Target, a DUF4376 domain-containing protein: MYAKSVGKWFQTDDATRLQYLALALESVTGGFKKPINWKTMDNSFLMLTPELLREIMQAMHDDEQADFINAEKHKAAMLKSENPLEYDYSGGWTANYEQSAAELEEAEK

Starting minibinder, 86 residues: GKLKKLLKKAKKLLKRAGARSKKVVKFVLKRISKFLEKNPDVDEEVLAELLQLIKWAARFGFTKAALFAYVAEAVLEIAEESEREQ

The two are predicted to dock like this:
Amino acid sequence: MYAKSVGKWFQTDDATRLQYLALALESVTGGFKKPINWKTMDNSFLMLTPELLREIMQAMHDDEQADFINAEKHKAAMLKSENPLEYDYSGGWTANYEQSAAELEEAEK
Amino acid sequence: GKLKKLLKKAKKLLKRAGARSKKVVKFVLKRISKFLEKNPDVDEEVLAELLQLIKWAARFGFTKAALFAYVAEAVLEIAEESEREQ
């Protein structure tokens, strides 16, 4: 997940998403107040604040909502298609880190 | 009270949640229950934030990869039905 305020990508695998949720809960209940040292997807470190965490989680929610809408659009379009098996549902999805990392590595050759 | 209202909404979300989401919602609810037992007089803003975290936990299985797979499965189901009708 890309965080605009710091220009870094954050992991969103299931284990990390659970950590974000636990930290977000602590930020509401008073247990998360001081920044913590956090590893980003390019292996650099930064201080994760409650504010940065909210940005990351809001971005995840926005992408999930956009991807849900995109999935429903594809399903609707596929139902109108003359050949559903050949329907192309590859378009309209939100970006991910693996795509961006691969592009960066290719550019650095 | 406030905990009872939140548990009613969480129960509705659990009925629709997949197995992984149910575990995450239960984790969040356990933490929230402990907090509300210690802080019974939280304001409505805090309660709304706690509810949003429960909603997010209930959607835990709606990643981009899962939604892409959901569309792919729907394509295959429709194609199979078309073959049987021919």

The site is mostly helical and has two patches. Binder helices 2 and 3 and the following loop cover target L18, L21, A24, L25, V28 and M57, a nonpolar surface edged by charges. Binder helix 4 lies along target F68, M78, L85, Y89 and W93. All complexes here are modelled, and the outcomes drawn from them are predictions rather than measurements.

Each mutant is built on the template, the best design so far, and compared with it. Changes are always in the binder.

## Mutant 1: W56→E + A57→N

In helix 3, W56 rests on target M57 and H61, while A57 grazes target L21. The predicted binding call for this pair is a loss.

No reliable pose emerges. Polar groups probably suit this greasy patch poorly, though either change could be responsible.

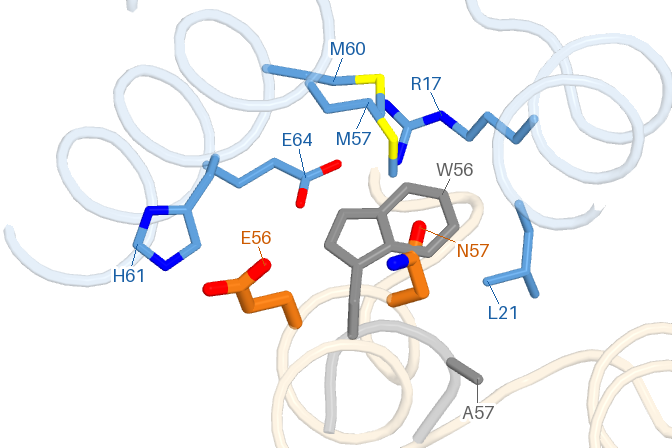
W56→E + A57→N near target L21, M57 and H61, with old side chains gray, new ones orange and target residues blue. Throughout, dashed lines are the polar contacts of just the one model drawn; the description keeps to bonds found in a majority of the models.

## Mutant 2: L53→V + A65→E

L53 in helix 3 touches target L21, A24 and L25; A65 in helix 4 has no lasting contact. As a result of these changes, predicted affinity increases greatly, and this mutant becomes the template.

V53 keeps target A24 and L25, while binder W56 gains target A24 and binder A57 settles against target L21. The shorter valine may let the helix sit closer. E65 makes no steady contact, but its contribution cannot be excluded.

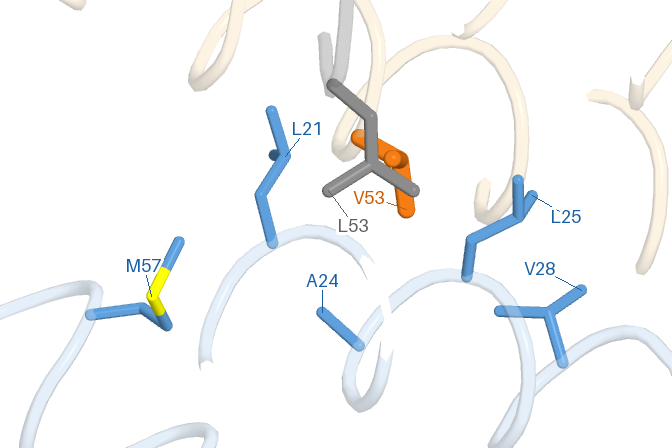
L53→V beside target L21, A24 and L25.

## Mutant 3: F60→H + T63→V

Loop residue F60 lies against target D14, R17 and L18, its backbone hydrogen-bonding to that arginine, which binder T63 only brushes. When these changes are applied, contact with the target should weaken sharply.

The binder can no longer be placed with confidence. Histidine's smaller, more polar ring may be a poor substitute beside target L18, although its effect is not isolated.

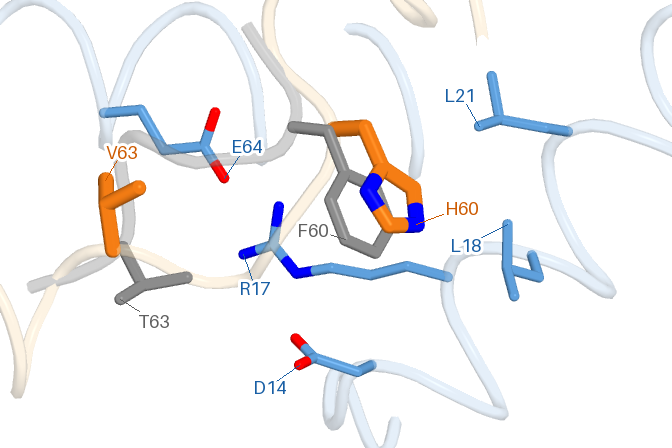
F60→H + T63→V near target D14, R17 and L18.

## Mutant 4: L50→Q + V53→M

In helix 3, L50 meets target V28, and V53 meets target A24 and L25. The computed binding call is a large loss.

The resulting pose is uncertain. Glutamine may spoil a nonpolar contact, and methionine may crowd a space that valine fits.

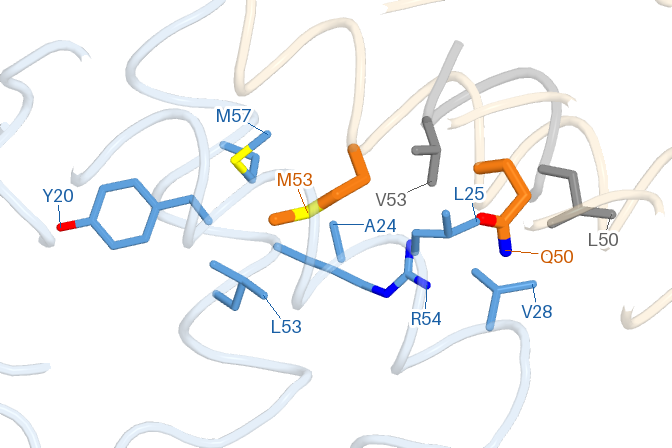
L50→Q + V53→M, laid onto the template's pose, near target A24, L25 and V28.

## Mutant 5: W56→V + V75→M

W56 spans target A24, M57 and H61, and V75 in helix 4 touches target M78 and Y89. As a result of the pair, modelled affinity decreases.

M75 adds target P84 and L85, but V56 reaches only target L21 and M57, and binder F60 loses its backbone hydrogen bond. Removing the broad indole ring plausibly costs more than methionine recovers.

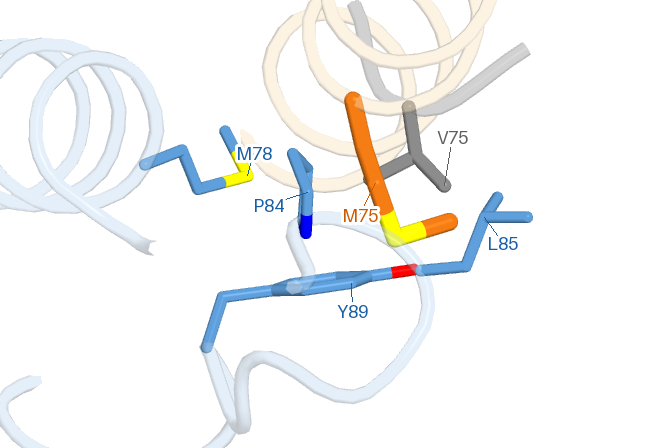
V75→M among target M78, P84, L85 and Y89.

## Mutant 6: R31→Y + K64→V

R31 in helix 2 leans on target L25. K64 in helix 4 runs along target D67 and W93 and hydrogen-bonds to the backbone of target T94. With both changes applied, binding should weaken greatly.

There is no dependable pose to inspect. Valine lacks lysine's reach and hydrogen-bonding tip, a likely cost, but the tyrosine may also matter.

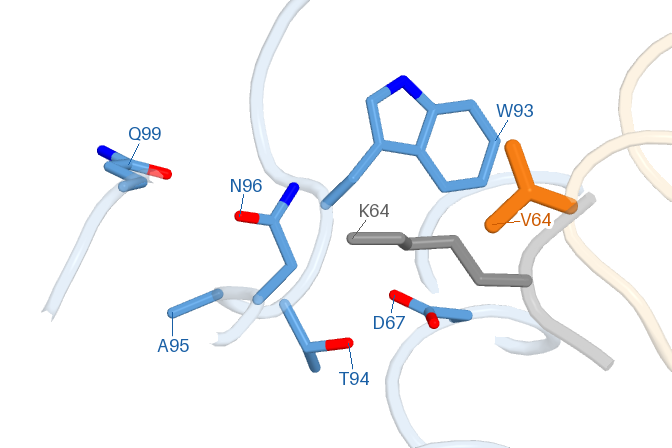
K64→V near target D67, W93 and T94.

## Mutant 7: E49→D + F60→L

E49 in helix 3 touches target V28 and forms a salt bridge with target R54; F60 covers target D14, R17 and L18. The predicted call is a large loss.

D49 preserves both interactions, whereas L60 loses target D14 and the backbone hydrogen bond to target R17. This points toward the missing phenyl ring: hydrophobicity alone seems insufficient here.

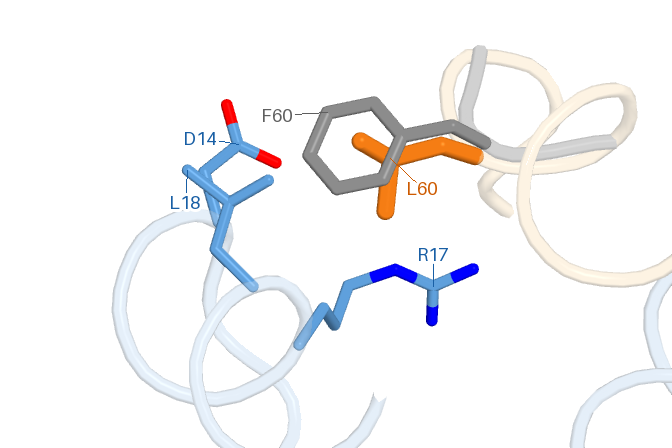
F60→L beside target D14, R17 and L18.

## Mutant 8: E49→D + V75→Q

E49 pairs with target R54, and V75 sits against target M78 and Y89. As a result of these changes, expected affinity increases, and both enter the template.

D49 keeps the salt bridge. Q75 retains valine's contacts, adds target L85, and hydrogen-bonds to the backbone of target P84, L85 and Y87, though binder V71 loses target H74. The amide probably helps by satisfying backbone groups that neither valine nor methionine can.

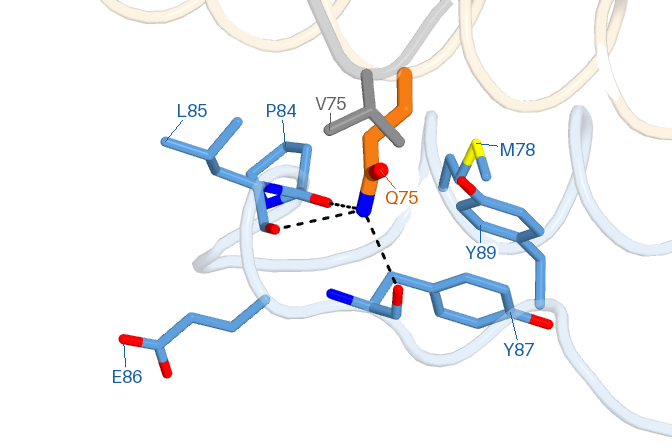
V75→Q with target M78, P84, L85, Y87 and Y89.

## Mutant 9: V28→S + D49→N

Binder V28 in helix 2 skims target L25, while D49 pairs with target R54. When the changes are applied, contact with the target should weaken.

Neutral N49 loses the salt bridge, S28 makes only glancing contacts, and binder V71 leaves target M78. The lost charge may matter, as may serine's weak preference for helices.

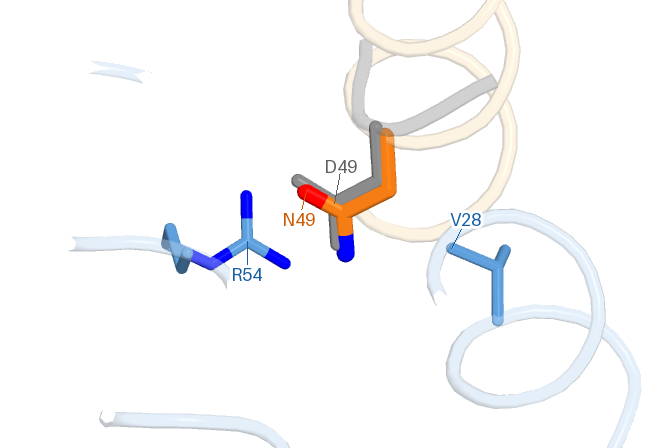
D49→N near target V28 and R54.

## Mutant 10: F35→W + K64→R

F35 in helix 2 touches target T29, and K64 engages target D67, W93 and T94. The modelled binding call is essentially no change, so the template stays.

Both replacements reproduce the old contacts, and binder F60 picks up target L21. Arginine apparently serves as lysine does, offering a long stem and a positive, hydrogen-bonding tip.

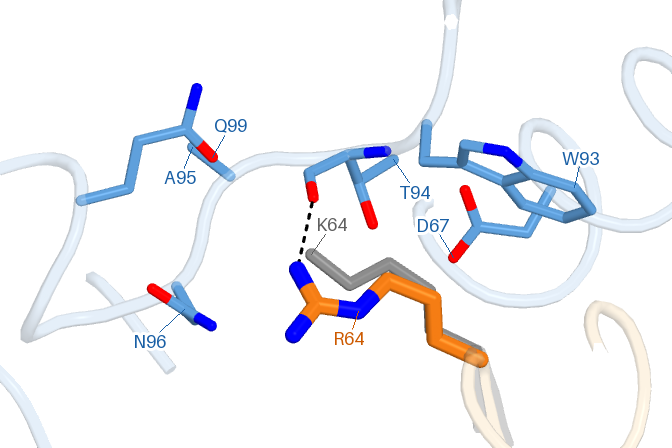
K64→R beside target D67, W93 and T94.

## Mutant 11: W56→I + L67→Q

W56 covers target A24, M57 and H61; L67 in helix 4 meets target D67, F68 and W93. As a result of the pair, predicted affinity decreases steeply.

I56 trades target A24 and H61 for L21, Q67 loses target D67, and binder V71 slips off target M78. The resemblance to W56→V suggests that the missing ring hurts, but the two effects are not separated.

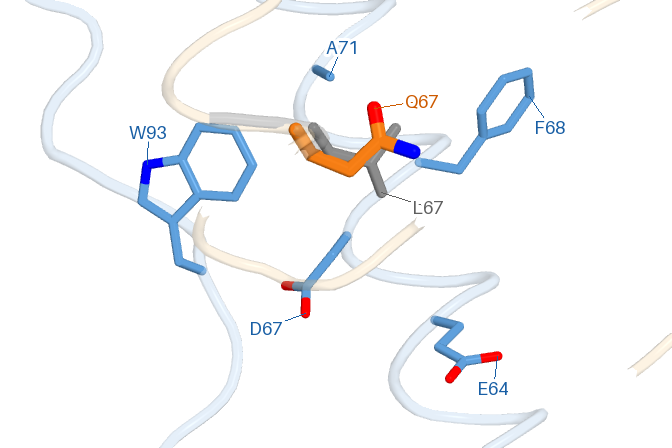
L67→Q near target D67, F68 and W93.

## Mutant 12: W56→Y + T63→D

W56 lies across target A24, M57 and H61, while T63 just reaches target R17. Once these changes are made, binding should weaken.

Y56 gains a hydrogen bond to target Q58 but gives up target A24, and binder V71 again loses target M78. D63 puts a negative charge near target D14, so repulsion may compound the reduced packing.

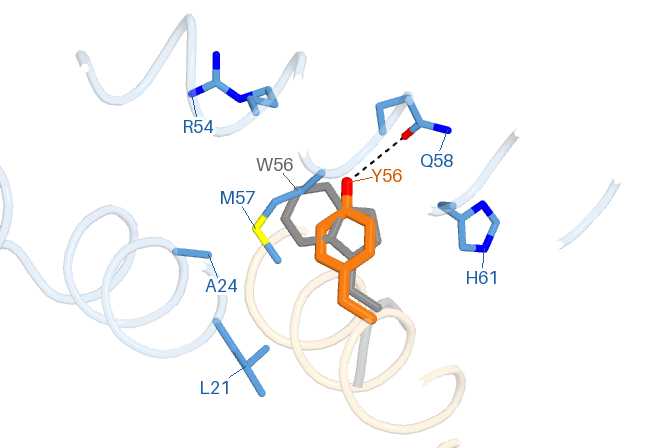
W56→Y among target A24, M57, Q58 and H61.

## Mutant 13: I32→V + W56→M

I32 in helix 2 presses on target L25, and W56 on target A24, M57 and H61. The computed call is a large loss.

M56 touches target R17, L21, M57 and M60, while V32 hardly reaches target L25, which binder V28 now meets. Binder V24 and V71 lose packing, and F60 its hydrogen bond. A flexible chain seems to find neighbors without seating the binder as tryptophan does.

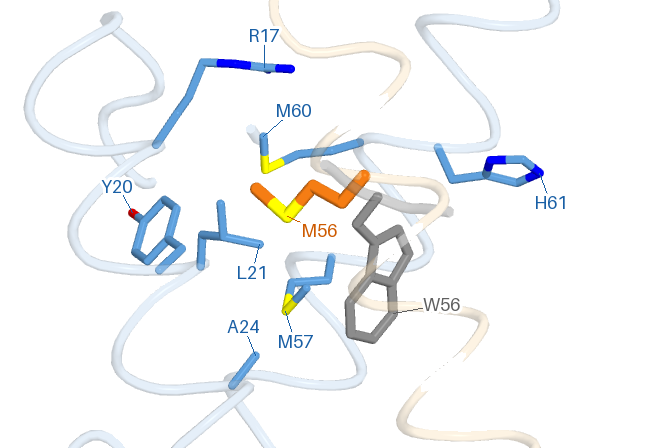
W56→M near target R17, L21, M57 and M60.

## Mutant 14: F60→V + K64→N

F60 contacts target D14, R17 and L18, and K64 contacts target D67, W93 and T94. As a result of shortening both, expected affinity decreases.

V60 retains only packing against target R17, although binder R20 now rests on target D14. N64 hydrogen-bonds to target D67 but misses W93 and T94. Both replacements appear too short to span their sites.

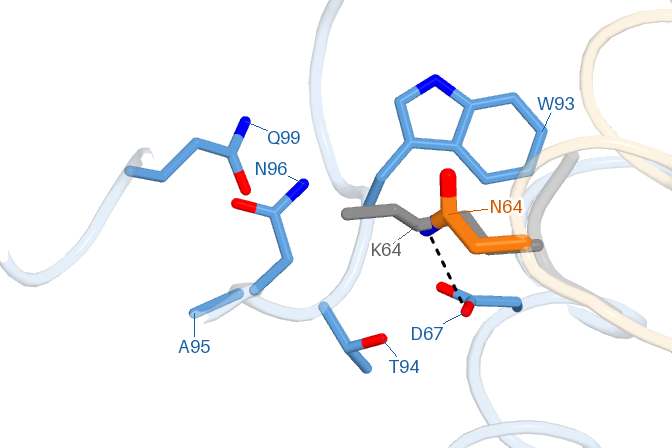
K64→N beside target D67, W93 and T94.

## Mutant 15: R59→K + K64→E

R59 in helix 3 touches and hydrogen-bonds to target H61; K64 lies along target D67 and W93. When this pair is applied, contact should weaken.

K59 loses the hydrogen bond. E64 gives up lysine's interactions and brings a like charge close to target D67, which probably repels it.

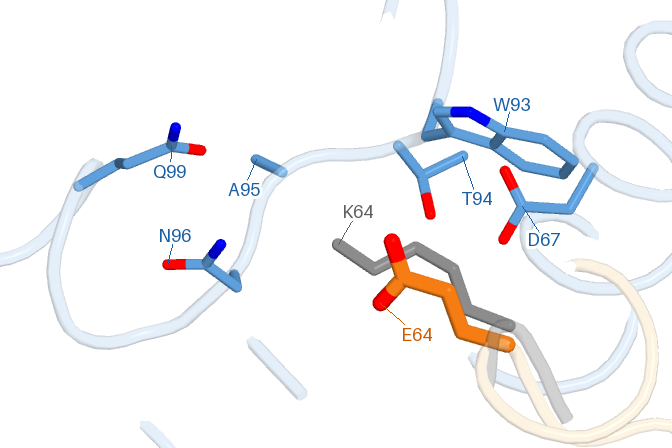
K64→E near target D67, W93 and T94.

## Mutant 16: R59→M + T63→L

R59 hydrogen-bonds to target H61, and T63 lightly touches target R17. The predicted binding call is a loss.

M59 rests against target H61 and E64, and L63 against target R17. However, the hydrogen bonds from binder positions 59 and 60 disappear, as does binder V71's contact with target M78. Added nonpolar contact seems poor compensation on this polar edge.

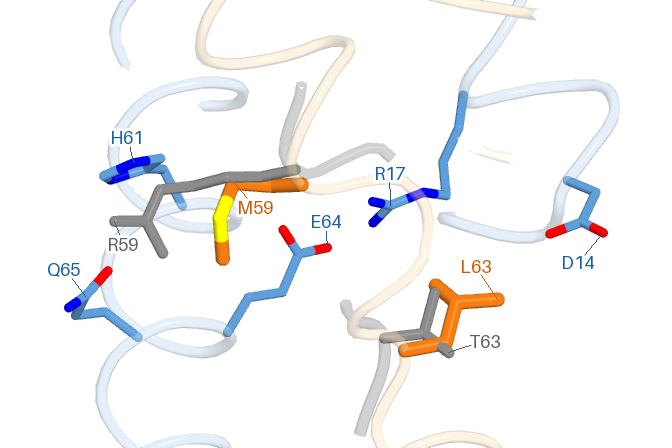
R59→M + T63→L near target R17, H61 and E64.

## Mutant 17: V28→I + L67→Q

Binder V28 grazes target L25, while L67 touches target D67, F68 and W93. As a result of these changes, modelled affinity increases, and both join the template.

I28 only brushes target L21 and L25, and Q67 keeps target F68 and W93. Binder Y70 gains packing against target K75, while R59 stops packing against target H61. These contacts do not clearly explain the gain. Since Q67 is tolerated here, W56→I looks the likelier cause of the loss in mutant 11.

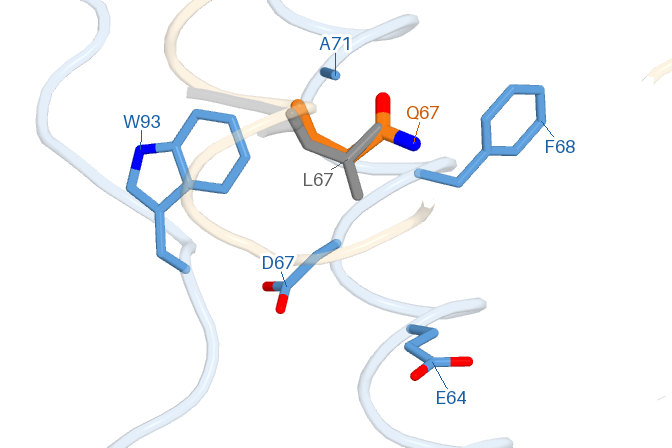
L67→Q among target D67, F68, A71 and W93.

## Mutant 18: D49→Q + F68→I

In this template D49 touches target V28 without a salt bridge, and binder F68 in helix 4 meets target Y89 and W93. When the changes are applied, binding should persist about unchanged, and the template is kept.

Q49 still touches target V28. I68 loses target Y89, perhaps offset by binder F60 reaching target L21 and binder V71 reaching target H74.

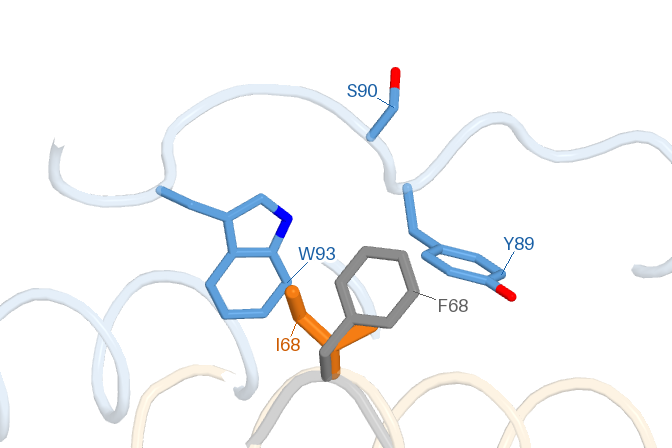
F68→I beside target Y89 and W93.

## The resulting design

The best design is mutant 17, carrying V28→I + E49→D + L53→V + A65→E + L67→Q + V75→Q. It is predicted to bind far better than the start, with a confidently modelled interface.

Its sequence: GKLKKLLKKAKKLLKRAGARSKKVVKFILKRISKFLEKNPDVDEEVLADLLQVIKWAARFGFTKEAQFAYVAEAQLEIAEESEREQ

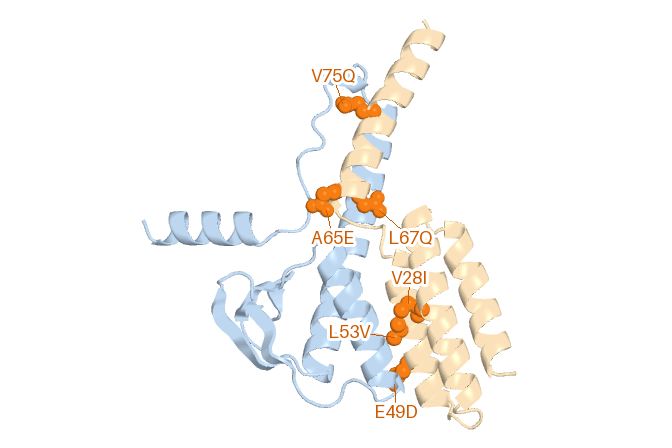
The final complex, with the target pale blue, the binder pale orange and side chains that differ from the start as orange spheres.

On the first patch, the predictions favor binder W56 over target A24 and M57, and binder F60 against target D14, R17 and L18. Every mutant replacing either fares worse, though always alongside a second change. Nearby, they favor compact valine at binder position 53 and nonpolar leucine at 50.

Along helix 4, they favor lysine or arginine at 64 to reach target D67, W93 and T94, and glutamine at 75 to bond with the target's backbone. Glutamine at 67 is favored together with isoleucine at 28. Binder positions 35, 49 and 68 allow some variation, and the salt bridge to target R54 appears dispensable.

The predictions argue against giving up the native rings at binder positions 56 and 60, shortening 64, making both 59 and 63 nonpolar, or placing acids at 63 and 64 beside target D14 and D67.